Designing a nanobody against the sulfurtransferase TusD

The target, TusD from insect endosymbionts: MILNYCMMVNSPAYGKQQTKTALQFAKTLLKCNHHINTIFFYQDGVTNANCLHTSASDEINIVLAWCQLAQKFKIKLNICVSASIRRGIINTEQTKLFNIKNTSSGNIQPDFNLVGLGSFAQELFICNRFIQF

The starting nanobody: QVQLQESGGGLVQAGGSLRLSCAASGIDFGRNLSAWYRQTPGKQRERIAIIFPDEVKAYVDSVKGRFTISRDDAKNTMYLQMNSLIPEDTAVYYCNLENNKYFESKEFWGRGTQVTVSS

A model of the two together, with the target as the first chain:
Amino acid sequence: MILNYCMMVNSPAYGKQQTKTALQFAKTLLKCNHHINTIFFYQDGVTNANCLHTSASDEINIVLAWCQLAQKFKIKLNICVSASIRRGIINTEQTKLFNIKNTSSGNIQPDFNLVGLGSFAQELFICNRFIQF
Amino acid sequence: QVQLQESGGGLVQAGGSLRLSCAASGIDFGRNLSAWYRQTPGKQRERIAIIFPDEVKAYVDSVKGRFTISRDDAKNTMYLQMNSLIPEDTAVYYCNLENNKYFESKEFWGRGTQVTVSS
């Protein structure tokens, strides 16, 4: 049976194991030919969209890993707009809108989209499985 | 021990309104994903409304605009306001609380309350 998943990631890109587990879970689902409609990054999870992260040579680049997975399997990578602003995760338009003077561009990896939680909540009526990390 | 208890069901004429309540003990609506489900005989339970801890809400299309989910955190009670009722809304309505966490999945259900809409 092929399942369609919606995932929420609350855990930060680094400092906790939950995000690495979420990435491995997503990879395993896709190897088993299940589908992931959306991965929604919420709360501290929005740090997964920060393109300024630099990994050590013996660490995975979690941000890039999400992007590679989403590009290959056409997965929506969405981050919570309010959680992102609160944590300094912004796009170029927001730097101008909020008059943030020390940067001309934001730090959101282009593969990620700013959305409200409400759009993800509506997807829960069409997904077979919902899980959060 | 976690308990969920629905109330407010009953018989109502088409076009009427009812307000369902679900009181919780042992767990907080304000910290978990919560929902109302309904079930007609011979069918699977259907999720009809959800509410997140930050009060973001969503509805199945068949009830959108007619039903409103809400909660009162001080009373730890979730509500379903049901307006413009039609006979097709006749069902047992269940209160649900579920965190859907990979590392600690928890799910709780109430016993249900019957809503009957007469033509």
């Amino acid at each position: 049976m092929i399942l369609n998943y919606c995932m929420m990631v609350n855990s930060p890109a680094y400092g906790k194991q939950q995000t690495k587990t979420a990435l491995q879970f997503a990879k395993t689902l896709l190897k088993c030919n299940h589908h992931i409609n959306t991965i929604f990054f919420y709360q501290d999870g929005v740090t997964n969209a920060n393109c300024l992260h630099t990994s050590a040579s013996d660490e995975i680049n979690i941000v890039l890993a999400w992007c590679q997975l989403a590009q290959k399997f056409k997965i929506k990578l969405n981050i919570c707009v309010s959680a992102s602003i609160r944590r300094g995760i912004i796009n170029t338009e927001q730097t101008k809108l909020f008059n943030i003077k020390n940067t001309s561009s934001g730090n959101i990896q282009p593969d990620f989209n700013l959305v409200g939680l409400g759009s993800f909540a509506q997807e829960l009526f069409i997904c077979n499985r919902f899980i959060q990390f | 021990q976690v308990q969920l208890q629905e109330s407010g069901g009953g018989l109502v004429q088409a076009g009427g309104s009812l307000r369902l309540s679900c009181a919780a003990s042992g767990i907080d609506f304000g910290r978990n994903l919560s929902a109302w489900y309904r079930q007609t005989p011979g069918k699977q339970r259907e999720r009809i409304a959800i509410i997140f801890p930050d009060e973001v809400k969503a509805y199945v299309d068949s009830v959108k605009g007619r039903f409103t989910i809400s909660r009162d955190d001080a009373k730890n009670t979730m509500y379903l306001q049901m307006n413009s009722l039609i006979p097709e809304d006749t069902a047992v309505y269940y209160c649900n609380l579920e965190n859907n966490k990979y590392f600690e999945s928890k799910e709780f259900w109430g016993r249900g309350t019957q809503v009957t809409v007469s033509s």

The site on TusD combines helical surfaces, around Thr21 and Phe25 and from Leu117 to Ile126, with strands carrying Met8, Tyr42 and Arg129 through Phe133. The nanobody meets it with its three binding loops, CDR1 to CDR3, and some framework. Its residues are numbered sequentially along the chain, not by an antibody scheme.

Every structure and change in binding described here is a computational prediction, not an experimental observation. Each round makes one or two swaps in the baseline, the best design so far, and is judged against it.

1. What happens when CDR3's phenylalanine 103 goes to glycine? The ring rests against the target's Gln18 and Thr21. The variant is inferior by the score. Glycine only grazes Gln18, the binder's Tyr102 leaves Thr21 and Phe25, and its Asn100 loses a backbone hydrogen bond to Gln132. Despite some new contacts elsewhere, removing the ring seems to unsettle the loop.

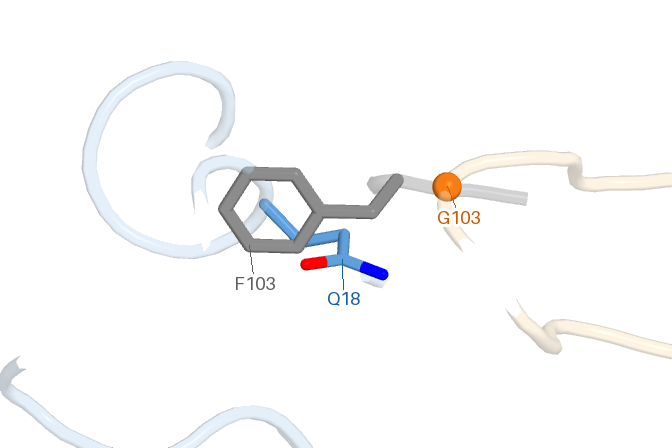
Phenylalanine 103 to glycine near Gln18, with the old binder laid onto the new pose, the old side chain gray, the new residue orange and the target blue. Only one of the repeated predictions is pictured each time, with dashes for its possible hydrogen bonds; the text follows the consensus of the predictions, so the two can differ.

2. How does lysine 101 to arginine fare? This CDR3 lysine lies against the target's Gln132. By the score, the two designs are about level, so lysine stays. Arginine keeps the positive charge but only brushes Gln132, suggesting that little depends on this side chain's contact.

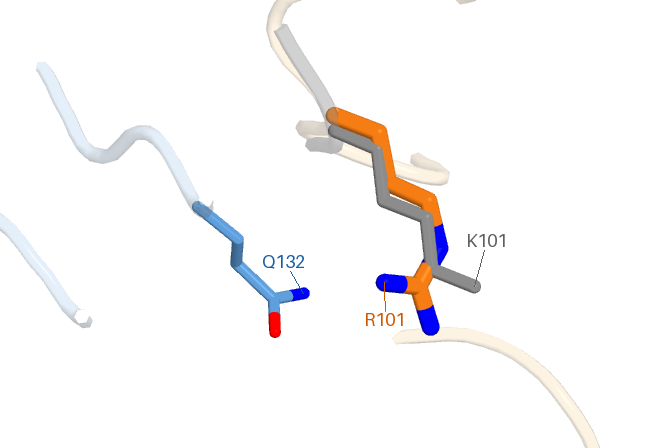
Lysine 101 to arginine beside the target's Gln132.

3. What comes of changing aspartate 54 to phenylalanine in CDR2? The aspartate hydrogen-bonds to the target's Tyr42. The result is far inferior by the score, and the complex can no longer be modelled reliably. A bulky ring cannot replace that bond and may also be hard to accommodate.

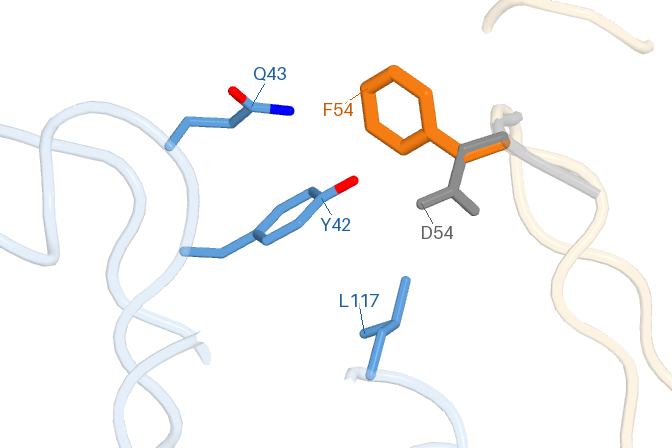
Aspartate 54 to phenylalanine, laid onto the earlier pose, with Tyr42, Gln43 and Leu117.

4. And tyrosine 102 to histidine? This CDR3 tyrosine touches the target's Thr21, Phe25, Ile131 and Phe133, while its backbone pairs with that of Gln132. Histidine is far inferior by the score and yields no trustworthy binding arrangement. Its smaller, more polar ring probably covers this hydrophobic patch poorly.

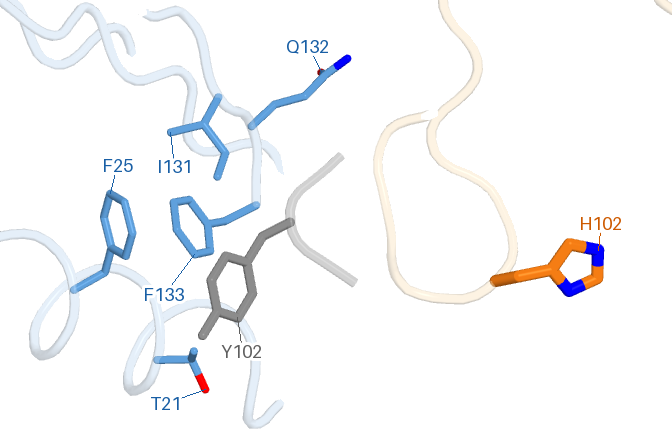
Tyrosine 102 to histidine, laid onto the earlier pose, among Thr21, Phe25, Ile131 and Phe133.

5. What does phenylalanine 52 to histidine do in CDR2? The phenylalanine sits on Leu117, Ala121 and Leu124, along one face of a target helix. By the score, this swap is far inferior, with the nanobody's placement left uncertain. Those nonpolar side chains offer histidine's nitrogens no hydrogen-bond partners, which may explain the loss.

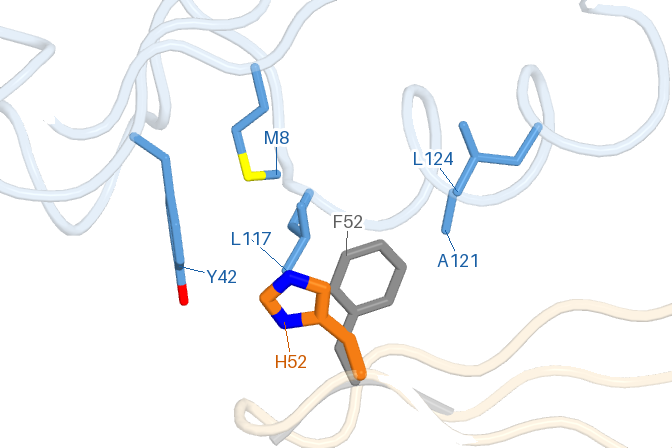
Phenylalanine 52 to histidine, laid onto the earlier pose, near Leu117, Ala121 and Leu124.

6. How does phenylalanine 103 to methionine compare? The baseline still has its ring against the target's Gln18 and Thr21. Methionine proves inferior by the score, keeping just a faint contact with Thr21. Taken with the glycine result, this suggests that a broad, rigid side chain serves here better than a flexible or absent one.

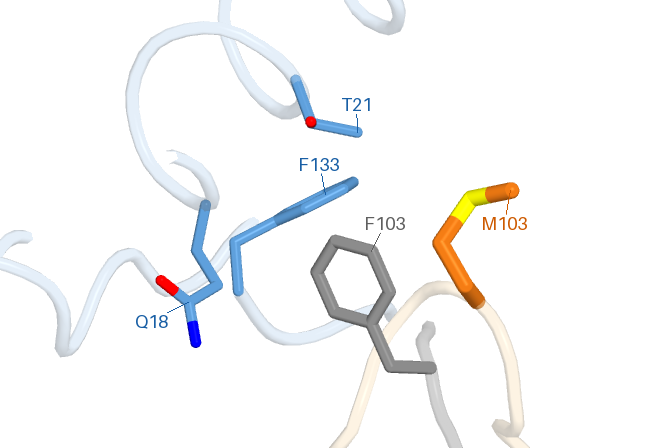
Phenylalanine 103 to methionine, with Gln18, Thr21 and Phe133.

7. What follows from pairing isoleucine 50 to asparagine with valine 56 to isoleucine? In CDR2, Ile50 meets the target's Ala121, Leu124 and Phe125, and Val56 meets Leu117. The pair is far inferior by the score, and no dependable complex emerges. A polar amide on a greasy helix face is a plausible cause, but the two swaps cannot be separated.

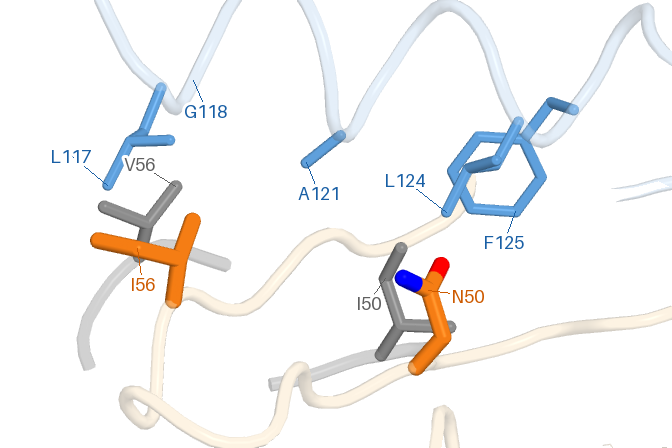
Isoleucine 50 to asparagine and valine 56 to isoleucine, with Leu117, Ala121, Leu124 and Phe125.

8. What about phenylalanine 29 to leucine in CDR1, together with serine 105 to tryptophan in CDR3? Neither original residue touches the target consistently. This design is superior by the score, and both swaps enter the baseline. Leu29 still has no lasting contact, and Trp105 just reaches the target's Phe130. So light a touch hardly explains the gain, and neither swap can take the credit alone.

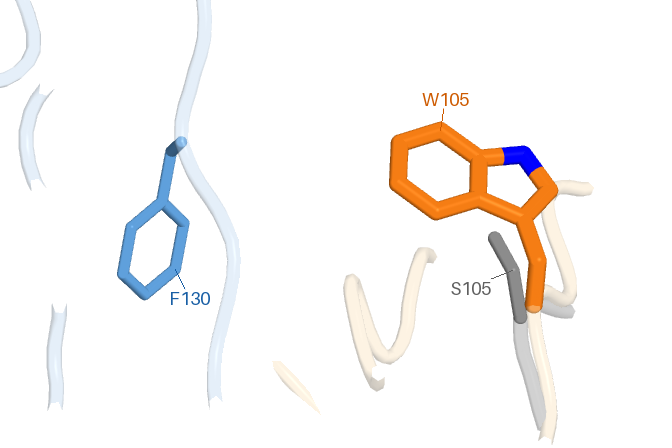
Serine 105 to tryptophan near the target's Phe130.

9. Where do asparagine 99 to tyrosine and asparagine 100 to threonine lead? In CDR3, both asparagines hydrogen-bond through their backbones to the target's Gln132, and Asn100 also lies against Phe130 and bonds to its backbone. The score rates the combination far inferior. Tyr99 makes no sustained contact, Thr100 rests on Ile131, and the binder's Tyr102 slips off Thr21 and Phe25. The lost hydrogen bonds probably kept the loop aligned with the target strand.

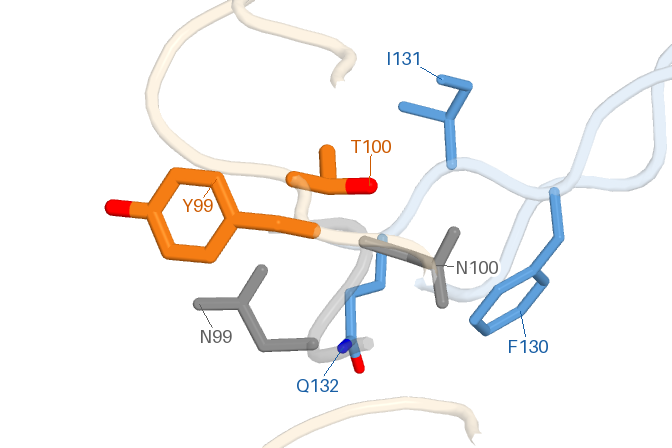
Asparagine 99 to tyrosine and asparagine 100 to threonine beside Phe130, Ile131 and Gln132.

10. What is the effect of leucine 33 to isoleucine plus tyrosine 59 to valine? CDR1's Leu33 touches the target's Phe130, and the backbone of CDR2's Tyr59 bonds to Gln122. The score is essentially unchanged, and neither swap is kept. Ile33 meets Met8 instead, while Val59 skims Gln122 and Phe125. The binder's Glu98 gains a backbone bond to Gln132 as Asp54 loses its bond to Tyr42, so gains and losses may cancel.

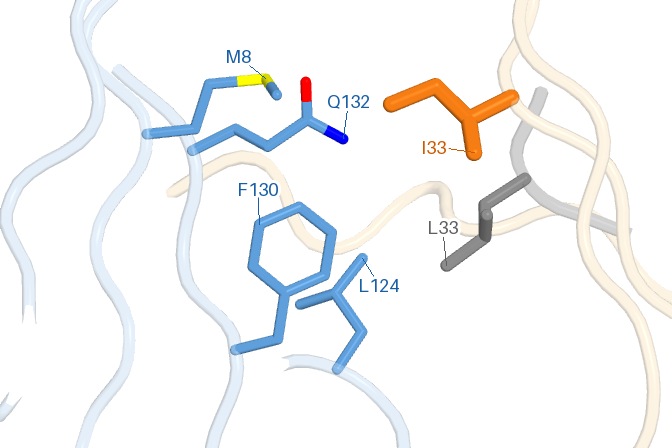
Leucine 33 to isoleucine, with Met8, Leu124, Phe130 and Gln132.

11. How do tyrosine 102 to glutamine and tryptophan 105 to phenylalanine work together? The tyrosine spans the target's Thr21, Phe25, Ile131 and Phe133, while the tryptophan grazes Phe130. By the score, the variant is far inferior. Gln102 retains the backbone pairing with Gln132 but, of that patch, reaches only Phe133, and Phe105 leans on Arg129. Losing the tyrosine ring is the likelier cause, given round 4, though this pair cannot prove it.

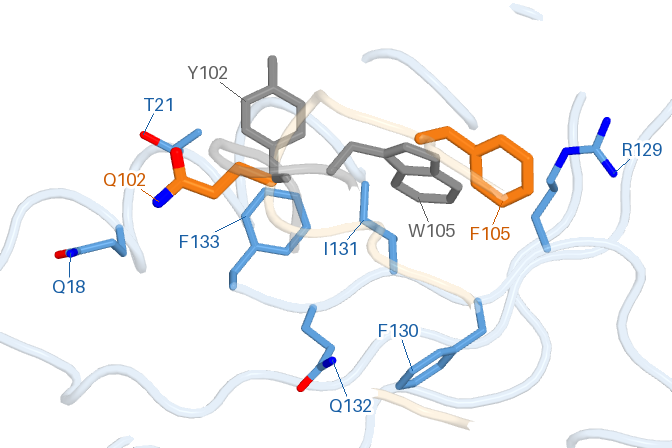
Tyrosine 102 to glutamine and tryptophan 105 to phenylalanine, with Thr21 and Arg129 through Phe133.

12. What if isoleucine 50 to phenylalanine accompanies tyrosine 102 to arginine? Ile50 contacts the target's Ala121, Leu124 and Phe125, and Tyr102 covers the patch around Phe25 and Phe133. The outcome is far inferior by the score, without a credible docked structure. Extra bulk against the helix or a charge on the hydrophobic patch could each be responsible.

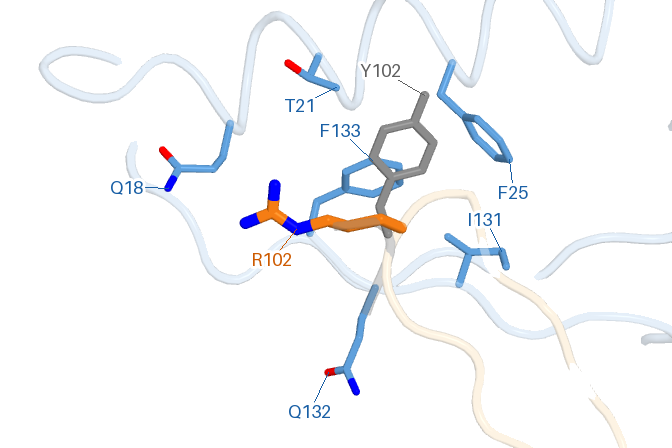
Tyrosine 102 to arginine among Thr21, Phe25, Ile131 and Phe133.

13. What does aspartate 54 to glutamate bring? The aspartate's contact is its hydrogen bond to the target's Tyr42. Glutamate is superior by the score and joins the baseline. It preserves the bond and also nestles against Tyr42 and Leu117. The extra methylene apparently adds packing while keeping the carboxylate within reach of its partner.

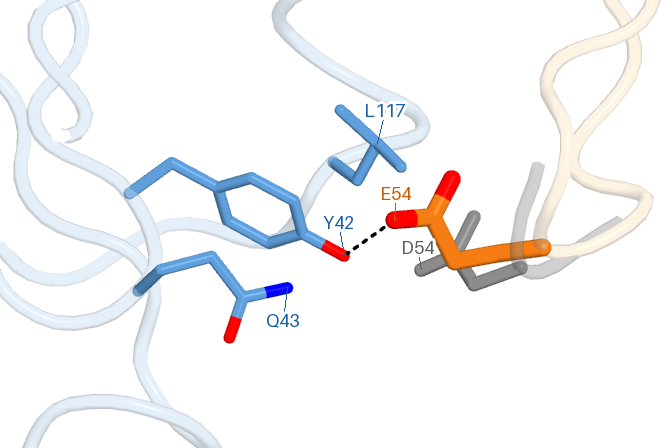
Aspartate 54 to glutamate, with Tyr42, Gln43 and Leu117.

14. How is valine 56 to tyrosine received? This CDR2 valine sits against the target's Leu117. The score places the variant far below the baseline. Tyrosine still touches Leu117 and adds Gly118, so the contacts alone do not explain its inferior result. The ring may fit awkwardly so close to the helix.

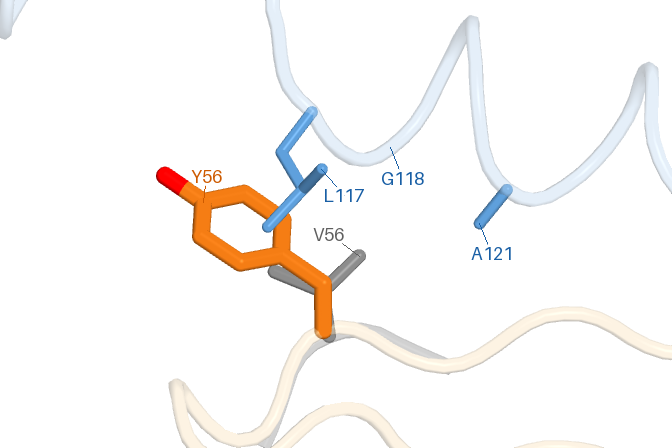
Valine 56 to tyrosine near Leu117, Gly118 and Ala121.

15. What happens with tyrosine 102 to asparagine alone? The tyrosine supplies both the ring on the target's Phe25 and Phe133 patch and a backbone pairing with Gln132. Asparagine is far inferior by the score. It keeps only a glancing contact with Gln132, and the binder's Asn99 loses its bond there too. Although neighboring Phe103 now reaches Phe25, it does not seem to substitute for a large aromatic at 102.

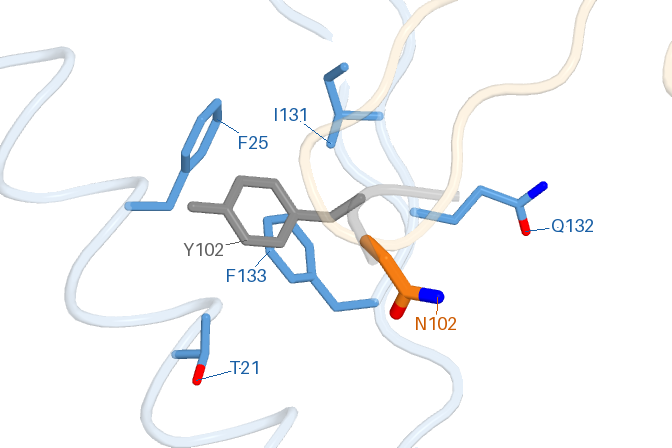
Tyrosine 102 to asparagine, with Thr21, Phe25 and Ile131 through Phe133.

16. And glutamate 54 to methionine? The glutamate bonds to the target's Tyr42 and lies against both it and Leu117. By the score, methionine is inferior. It retains both packing contacts but drops the hydrogen bond. Across the residues tried here, a carboxylate appears to be what counts, with glutamate's length a bonus.

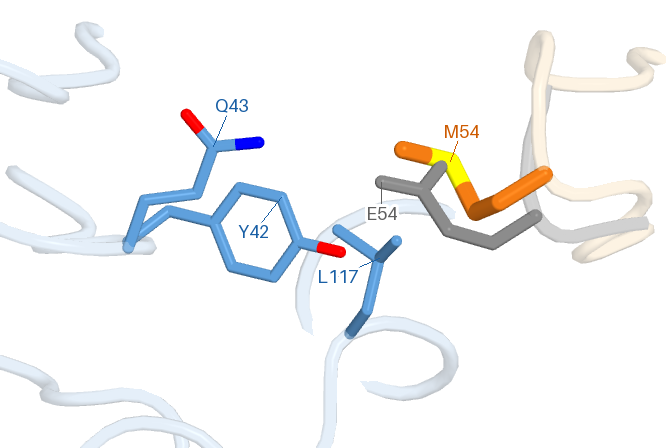
Glutamate 54 to methionine, with Tyr42, Gln43 and Leu117.

17. What does proline 53 to histidine change? This CDR2 proline has no regular contact with the target. The swap is superior by the score and is kept. Histidine only brushes Tyr42, but the binder's Arg31 gains a backbone bond to Gln132, and its Arg47 bonds to Phe125's backbone. Phe52 reaches Met8 while leaving Leu117 and Ala121, and Ile50 also leaves Ala121. Removing proline's backbone constraint may let the loop settle differently.

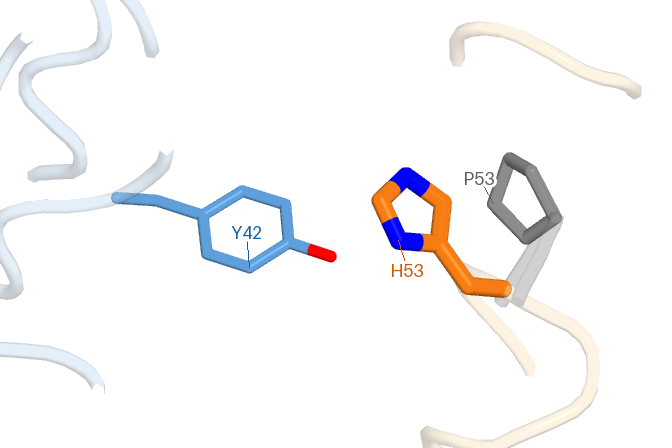
Proline 53 to histidine beside the target's Tyr42.

The best design overall carries phenylalanine 29 to leucine, proline 53 to histidine, aspartate 54 to glutamate and serine 105 to tryptophan. It is far superior to the start by the score, and its interface is predicted with confidence.

Its sequence: QVQLQESGGGLVQAGGSLRLSCAASGIDLGRNLSAWYRQTPGKQRERIAIIFHEEVKAYVDSVKGRFTISRDDAKNTMYLQMNSLIPEDTAVYYCNLENNKYFEWKEFWGRGTQVTVSS

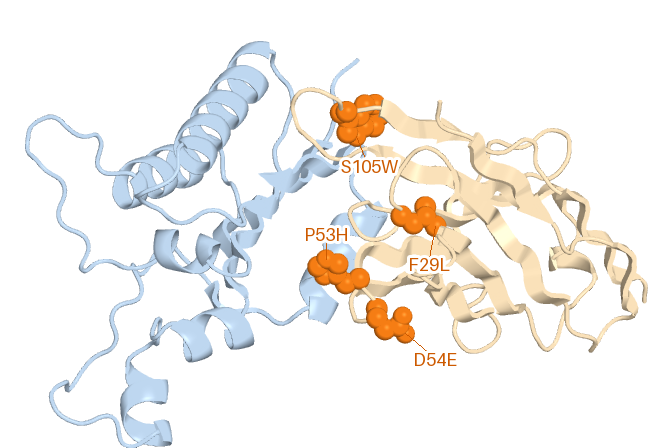
The final complex, with the target pale blue, the binder pale orange and the changed side chains as orange spheres.

So what does TusD want from a binder? The predictions favor a large aromatic at binder position 102, where tyrosine covers the target's Thr21, Phe25 and Phe133. They also favor hydrogen bonds along the neighboring strand, which Arg31, Glu98 and Asn100 make with Phe130 and Gln132 in the final model. Trp105 lies against Arg129 and Ile131, though its contribution was never isolated.

On the helix from Leu117 to Phe125, the predictions favor nonpolar side chains: the binder's Ile50, Phe52 and compact Val56, supported by Ala58 and Val60, with Arg47 bonding to the target backbone. Histidine is preferred over proline at 53, glutamate at 54 and phenylalanine at 103. The last two show no steady contact in the final model, so their roles are less certain there.

The changes to avoid, by these predictions, are polar replacements at 52 or 102, nonpolar ones at 54, a bulky ring at 56, and paired swaps that disrupt CDR3's hydrogen bonds to the target strand.